Minibinder design against Helcococcus acylphosphatase

The target is an acylphosphatase from Helcococcus, a member of a family of small enzymes that hydrolyse acyl phosphates.

Target sequence: MSFWDLFKNKKAEEIPVFADSPLKAYECIFEGRVQGVGFRYTVFDYANKLNLQGWVKNLDNGNVEAVIQGPDEKVDHLIKMMDQYSFAKIEKLNKKEIAINEEFEGFEIR

The binder is a 66-residue minibinder with four helices.

Starting sequence: SELEEEFAEILKTNPELAVLFRVIVEAIQNGNTEQVEKLLKQLIDDEYPPKVVDVFKEMVKELMAQ

Folding the sequences together gives this model.
């Protein structure tokens, strides 16, 4: 097996199968040790695996802002996974429901 | 190879970069070259040392050449 095979998506993902849930959009402000620890990369990775839409970016004040749109149970799961991300520490989360943006097509890092 | 050994050392020192590399590999597999370029730029935006950036770019270049 080549070195590259270690990084290809050959391992089954541990993402649960979700029942249908309402489509929601949220603005999330993550405070804590959340910059410089791969937090945005991990949000991006999980959001893509969950087929969520929106974006994530670093704020000048050290916080991370994300807009996360999709089935509500998937959004909750993403946030739970980020709380378990060992290289970061979320000390405070402000999660606010916002209007659906129909122009989102995927998830991006800004 | 020397490149692969150097990359492994970078991941030991910066284990969060394994996440970034995995998402880059996924973008390559999907043919999304624009996304690959954006993700590589994150290394610069996150102020990793130039050596780390160079090794990452070389690893990605070799993968894309296969």
């Amino acid at each position: 097996m080549s070195f590259w095979d270690l990084f290809k998506n050959k391992k089954a993902e541990e993402i649960p199968v979700f029942a249908d849930s309402p489509l929601k959009a949220y603005e999330c402000i993550f405070e804590g040790r959340v910059q410089g620890v791969g937090f945005r990369y991990t949000v991006f990775d999980y959001a893509n695996k969950l087929n969520l839409q929106g974006w994530v970016k670093n704020l000048d004040n050290g916080n991370v802002e994300a807009v996360i749109q999709g089935p509500d149970e998937k959004v909750d799961h993403l946030i739970k996974m980020m709380d378990q991300y060992s290289f970061a520490k979320i000390e405070k989360l402000n999660k606010k429901e916002i209007a659906i943006n129909e122009e989102f097509e995927g998830f991006e890092i800004r | 190879s020397e490149l692969e050994e150097e990359f492994a050392e970078i991941l030991k020192t910066n284990p969060e970069l394994a996440v970034l590399f995995r998402v880059i590999v996924e973008a390559i597999q999907n043919g999304n070259t624009e996304q690959v370029e954006k993700l590589l730029k994150q290394l610069i935006d996150d102020e990793y040392p130039p050596k780390v950036v160079d090794v990452f770019k070389e690893m990605v270049k070799e993968l894309m050449a296969q």

The site on the target takes in an N-terminal helix bearing F3, W4 and F7, and the G36–G38 loop with the helix that follows it, from R40 to K49. A loop carrying Y85 and F87 and the C-terminal residues E108 to R110 complete it. In the starting design, binder helices 1 and 4 meet the N-terminal aromatics, helix 2 runs across the site, and helix 3 lies against the target's R40, Y41 and F44.

All structures and binding outcomes here are computed, and none has been measured. Each candidate is built on, and compared with, the best design so far, called the parent. Substitutions always refer to the binder.

Candidate 1. K38R has no predicted consequence for complex formation. The lysine in helix 3 only grazes the target's E108, and arginine does the same. Elsewhere, binder R22 picks up a contact with the target's K10. Exchanging one long, positive side chain for another at the edge of the interface appears to matter little, and the parent keeps K38.

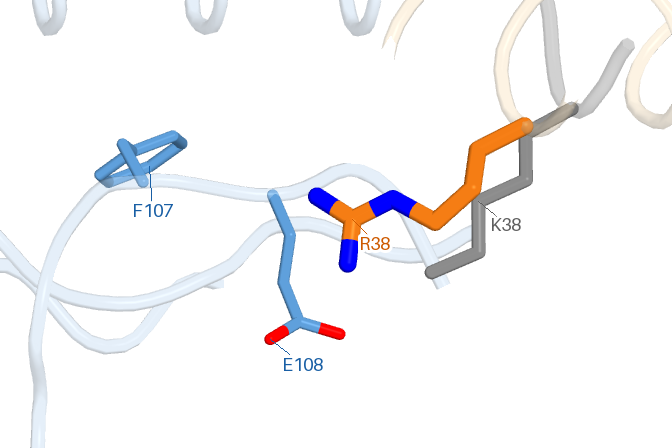
K38R near the target's F107 and E108, with the old side chain in gray, the new one in orange and target residues in blue. Each close-up shows one of several predicted models, with close polar atoms joined by dashes; the description keeps to bonds found in a majority of the models.

Candidate 2. With V23I, predicted binding goes up. Valine in helix 2 rests against the target's F44 and D45, whereas isoleucine lies against Y41 and D45. Binder V19 also reaches the target's G38, although binder Q42 loses its hydrogen bond to R40. Isoleucine keeps valine's branched, nonpolar shape and adds one carbon, which plausibly fills the space beside the tyrosine ring better. V23I is carried forward.

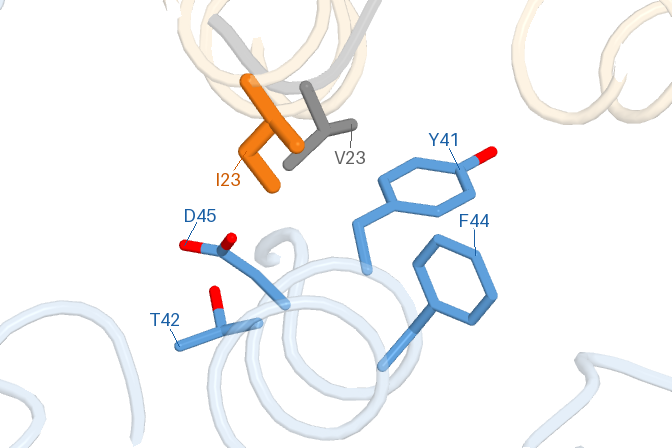
V23I with the target's Y41, T42, F44 and D45.

Candidate 3. The R22V change seems to do nothing for modelled binding. In this parent, the helix 2 arginine only brushes the target's F7, while valine settles against F7 and K10. Binder Q29 and Q66 gain hydrogen bonds to the target's K8, but binder F7 and L11 lose contact with the target's F7. These shifts may cancel, and the positive charge at position 22 looks dispensable. The parent is unchanged.

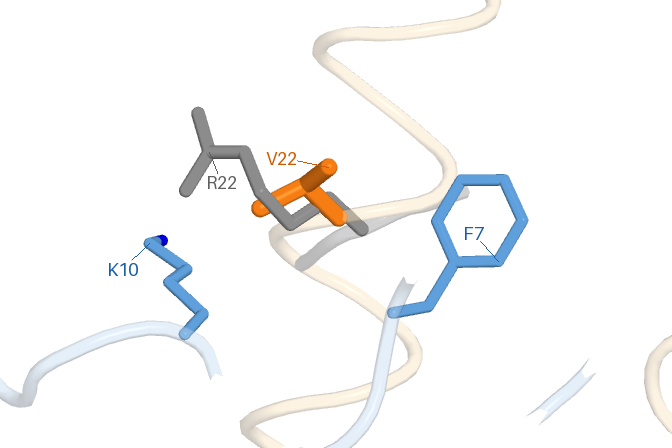
R22V beside the target's F7 and K10.

Candidate 4. The predicted consequence of L20F is greatly weakened binding. Both leucine and phenylalanine at this helix 2 position touch the target's Y41, but binder V19 now loses the target's G38 and binder Q35 loses F44. A likely reading is that the larger, rigid ring fits poorly against the tyrosine and shifts neighbouring parts of the binder. L20 stays.

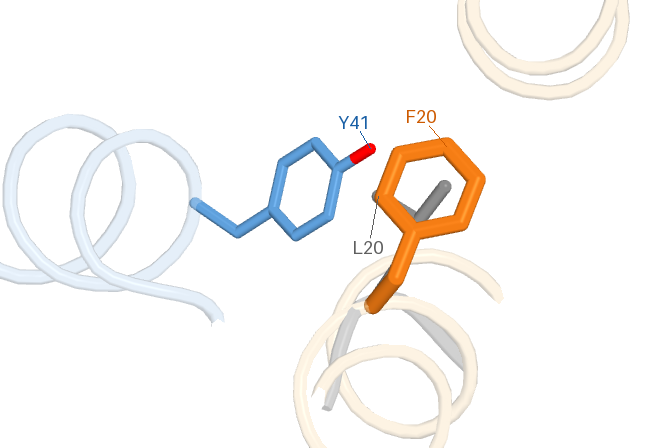
L20F against the target's Y41.

Candidate 5. V19L brings a large loss in predicted complex formation. Valine in helix 2 sits on the target's G38, while leucine leaves it for T42 and Y85. Binder E16 gains contact with G38 and binder Q42 recovers its hydrogen bond to R40, but binder R22 comes close to the like-charged K49 and the F7 residues of the two chains separate. Glycine lets a partner approach the backbone closely, so the compact valine probably suits this spot better than a longer side chain. The substitution is dropped.

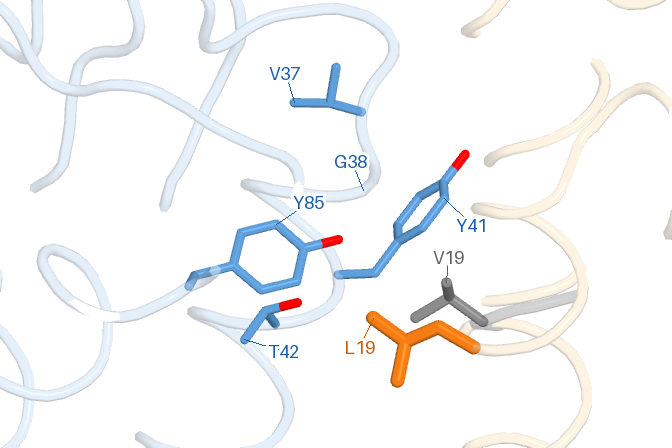
V19L among the target's V37, G38, Y41, T42 and Y85.

Candidate 6. With D46K, computed binding goes down sharply. The aspartate in helix 3 forms a salt bridge with the target's R40 and a hydrogen bond with Y41. Lysine makes neither and puts a positive charge next to the arginine, and the contact between binder F7 and target F7 also goes. Replacing attraction with repulsion is the most direct explanation. The parent keeps D46.

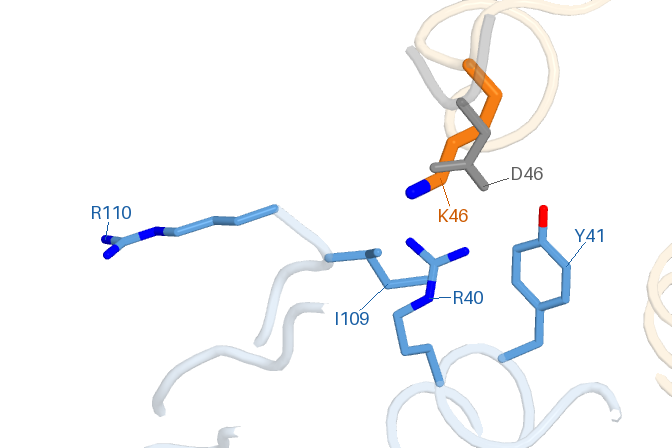
D46K with the target's R40, Y41, I109 and R110.

Candidate 7. The A27K change seems to help in the model. Alanine in helix 2 has no lasting contact with the target, whereas lysine lies along the target's D45 and forms a salt bridge with it. Binder E16, Q35 and K38 gain contacts with the target's G36, N48 and E108 respectively, while the F7 residues of the two chains part. The benefit probably comes from giving the acidic D45 a partner at an otherwise unused position. A27K joins the parent.

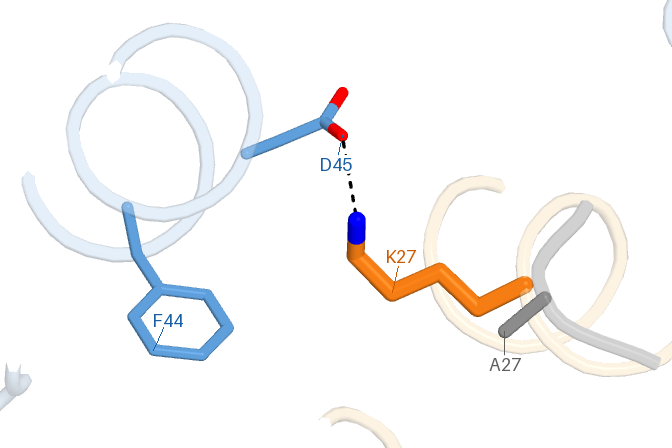
A27K facing the target's F44 and D45.

Candidate 8. Together, P15I and V25A strengthen predicted binding. Both are in helix 2. Proline makes no consistent contact, while isoleucine lies against the target's F87, a natural partner for a branched hydrocarbon. At position 25, valine touches the target's F7 and K8, and alanine only skims F7. Binder V19 also reaches F87, binder E16 meets G38, and binder E4 hydrogen-bonds to W4. Better coverage of F87 is an appealing explanation, but neither substitution is tested alone. Both are carried forward.

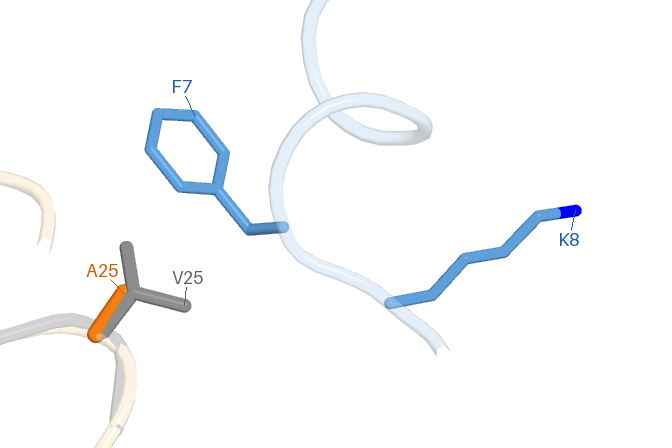
V25A next to the target's F7 and K8.

Candidate 9. L20V with L39Q gives a large predicted loss. Position 20 still touches the target's Y41, and position 39, in helix 3, still touches F44. However, binder Q35, K27 and K38 lose their packing against F44, D45 and E108 respectively, and K27 nears the target's positive K49. New polar links from binder E16 to R40 and from binder Q42 to Y41 do not make up the difference. A shorter side chain at Y41 or a polar amide at F44 could each weaken the hydrophobic fit, and their effects cannot be separated. Both leucines stay.

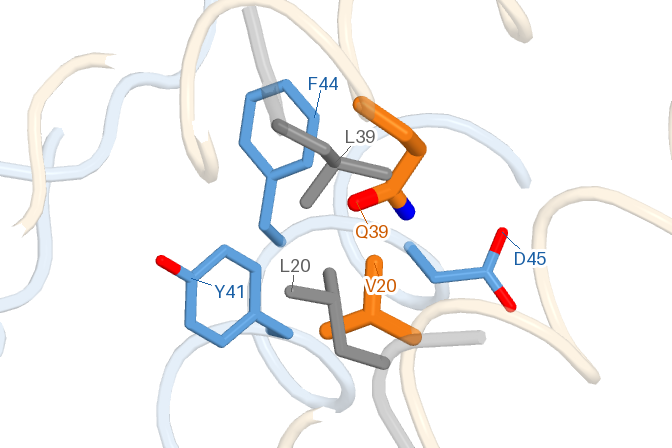
L39Q and L20V with the target's Y41, F44 and D45.

Candidate 10. With R22P, modelled binding stays put. Arginine lies against the target's F7, and proline touches both F7 and K10. Binder K27 and Q29 gain contacts with the target's F44 and K8, while binder E4 loses its hydrogen bond to W4. As with valine, the interface seems not to need the arginine. Proline usually strains a helix, however, so its tolerance here deserves caution. R22 is retained.

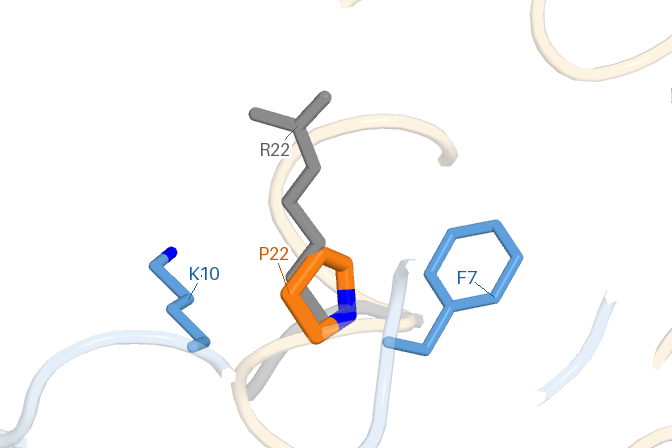
R22P beside the target's F7 and K10.

Candidate 11. The K27R and Q66A pair seems to hurt predicted binding. Arginine keeps the salt bridge to the target's D45 and adds a hydrogen bond to N48, but it loses lysine's packing along D45 and approaches the like-charged K49. At the binder's C terminus, glutamine rests on the target's W4, while alanine only grazes K8. Binder E16 gains a salt bridge to R40, but binder V19 loses F87 and binder Q35 loses F44 and N48. Either substitution could be responsible, and neither is kept.

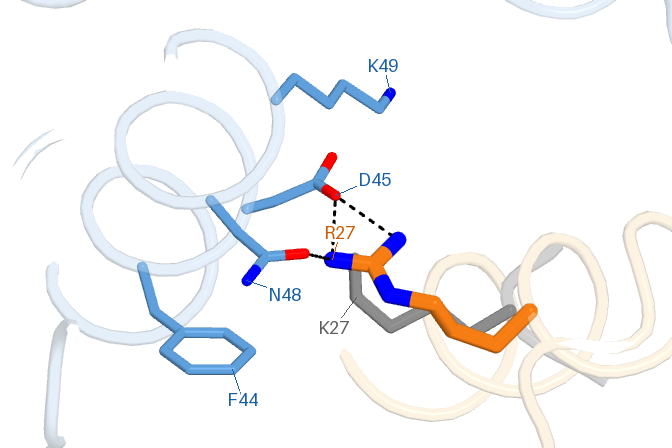
K27R with the target's F44, D45, N48 and K49.

Candidate 12. The computed consequence of P49D with L63V is strengthened binding. Binder position 49 lies in a loop and has no persistent target contact as either proline or aspartate. In helix 4, valine touches the target's W4 just as leucine does, and binder E62 loses its contact with that tryptophan. The contacts do not explain the gain, and it cannot be assigned to either substitution. Both enter the parent.

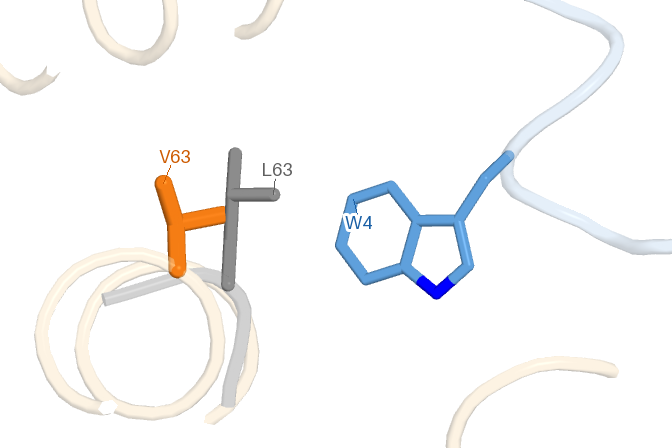
L63V against the target's W4.

Candidate 13. For A8M with Q35R, the prediction is a large loss. Methionine in helix 1 touches the target's F3, as alanine does. Arginine in helix 3 keeps glutamine's contacts with the target's F44 and N48 and adds a hydrogen bond to N48. Binder A25 and I28 gain W4, but binder E16, R22 and K27 lose packing against V37, F7 and D45 respectively, and K27 moves near K49. One or both of the larger side chains may push helix 2 out of its seat. The parent stands.

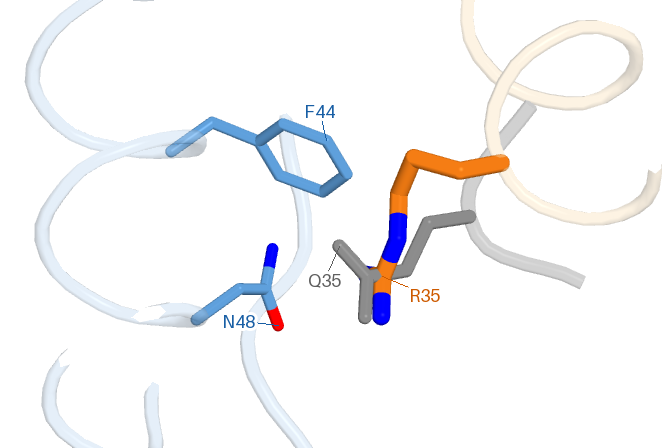
Q35R with the target's F44 and N48.

Candidate 14. With E16N and Q42W, predicted binding falls steeply. The glutamate in helix 2 spans the target's G36, V37, G38 and Y41. The shorter asparagine keeps G36, Y41 and the hydrogen bond to the G38 backbone, but no longer lies against V37 and G38. In helix 3, glutamine touches the target's Y41, I109 and R110 and hydrogen-bonds to the R110 backbone. Tryptophan retains only I109 and adds F44. New contacts from binder I15 to V37 and binder E62 to W4 come with the loss of binder K38's contact with E108. Both original side chains appear to fit more closely, though the blame cannot be divided. Neither substitution is adopted.

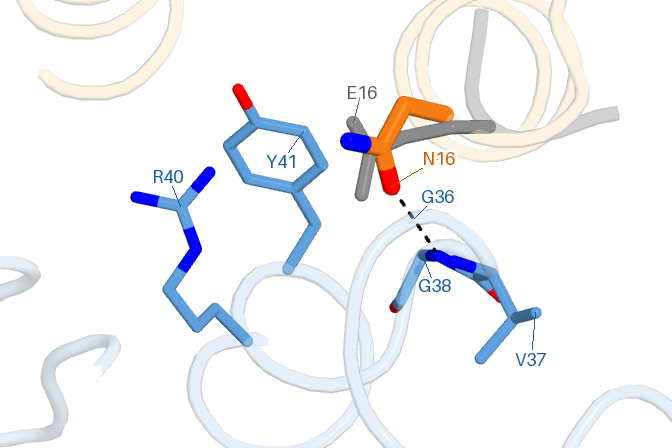
E16N along the target's G36, V37, G38, R40 and Y41.

Candidate 15. The combination of E16H and L20G seems to hurt binding in the model. Histidine keeps the target's V37 and Y41 but gives up G36, G38 and the backbone hydrogen bond. Glycine scarcely reaches Y41, where leucine sits firmly. Binder L39 and L43 now contact that tyrosine, while binder Q42 loses it along with the hydrogen bond to R110. A looser hold on the loop, the space left by leucine and glycine's poor helix propensity could all contribute. The parent is unchanged.

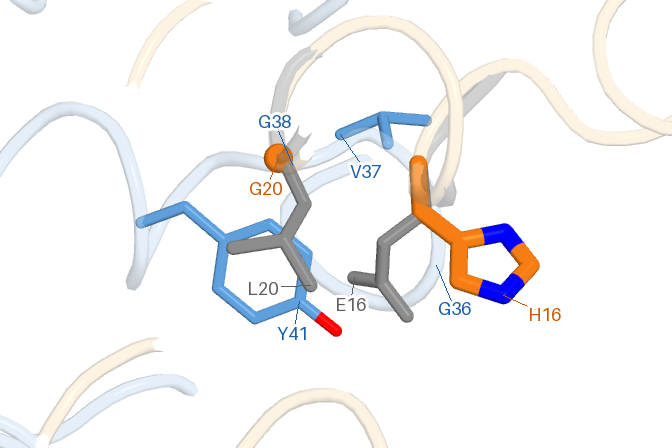
E16H and L20G with the target's G36, V37, G38 and Y41.

Candidate 16. The predicted consequence of A18W with I23Y is much weaker binding. Both are in helix 2. Alanine only brushes the target's F7, while tryptophan reaches F7 and F87. Tyrosine keeps isoleucine's contacts with the target's Y41 and D45 and also touches and hydrogen-bonds to T42. Meanwhile, binder E16 loses V37, G38 and its backbone hydrogen bond, forming a salt bridge with R40 instead, and binder I15 picks up V37. The added bulk may lift the helix off the loop, although neither ring can be singled out. Both substitutions are discarded.

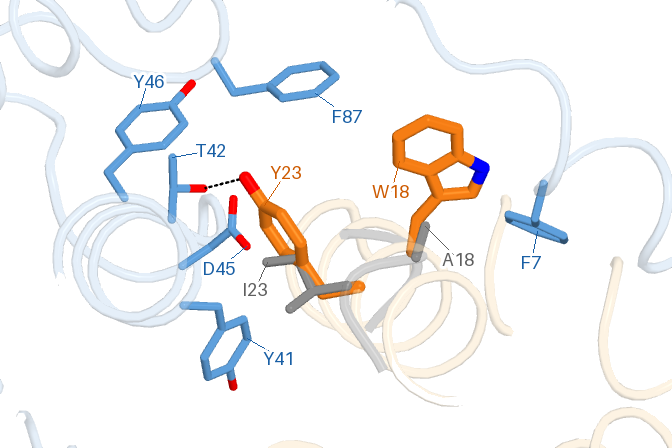
I23Y and A18W with the target's F7, Y41, T42, D45, Y46 and F87.

The best design is candidate 12, which carries P15I, V23I, V25A, A27K, P49D and L63V. It is predicted to bind far better than the starting design, and its interface is modelled with confidence.

Final sequence: SELEEEFAEILKTNIELAVLFRIIAEKIQNGNTEQVEKLLKQLIDDEYDPKVVDVFKEMVKEVMAQ

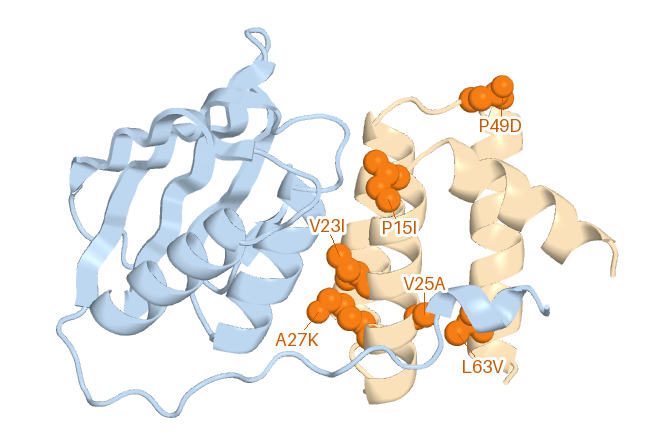
The final complex, with the target in pale blue, the binder in pale orange and the side chains that differ from the start as orange spheres.

The predictions favor a binder that meets the target's G38 and Y41 with closely sized aliphatic side chains: valine at 19, leucine at 20 and isoleucine at 23. In the best design, binder I15 and V19 also cover the target's F87, binder L39 covers F44, and binder F7, L11, F21, M59 and V63 meet the aromatic patch of F3, W4 and F7. These further contacts are reasonable to preserve, although their individual contributions are untested.

Around that core, the predictions favor an acid at binder position 46 for the target's R40 and Y41, and a lysine at 27 for D45. Binder E16 and Q42 hydrogen-bond to the target backbone at G38 and R110 and look worth keeping, though they are changed only in paired substitutions. Position 22 tolerates quite different side chains, and position 38 accepts lysine or arginine.

The modelled losses argue against a positive charge facing the target's R40, a longer side chain at binder position 19, and a ring at 20. Less directly, they caution against shrinking position 20, making 39 polar, adding large aromatics at 18, 23 or 42, and bringing positive charge near the target's K49. An extra contact or hydrogen bond is not enough for a predicted gain, since several candidates add one while losing the existing fit of helix 2.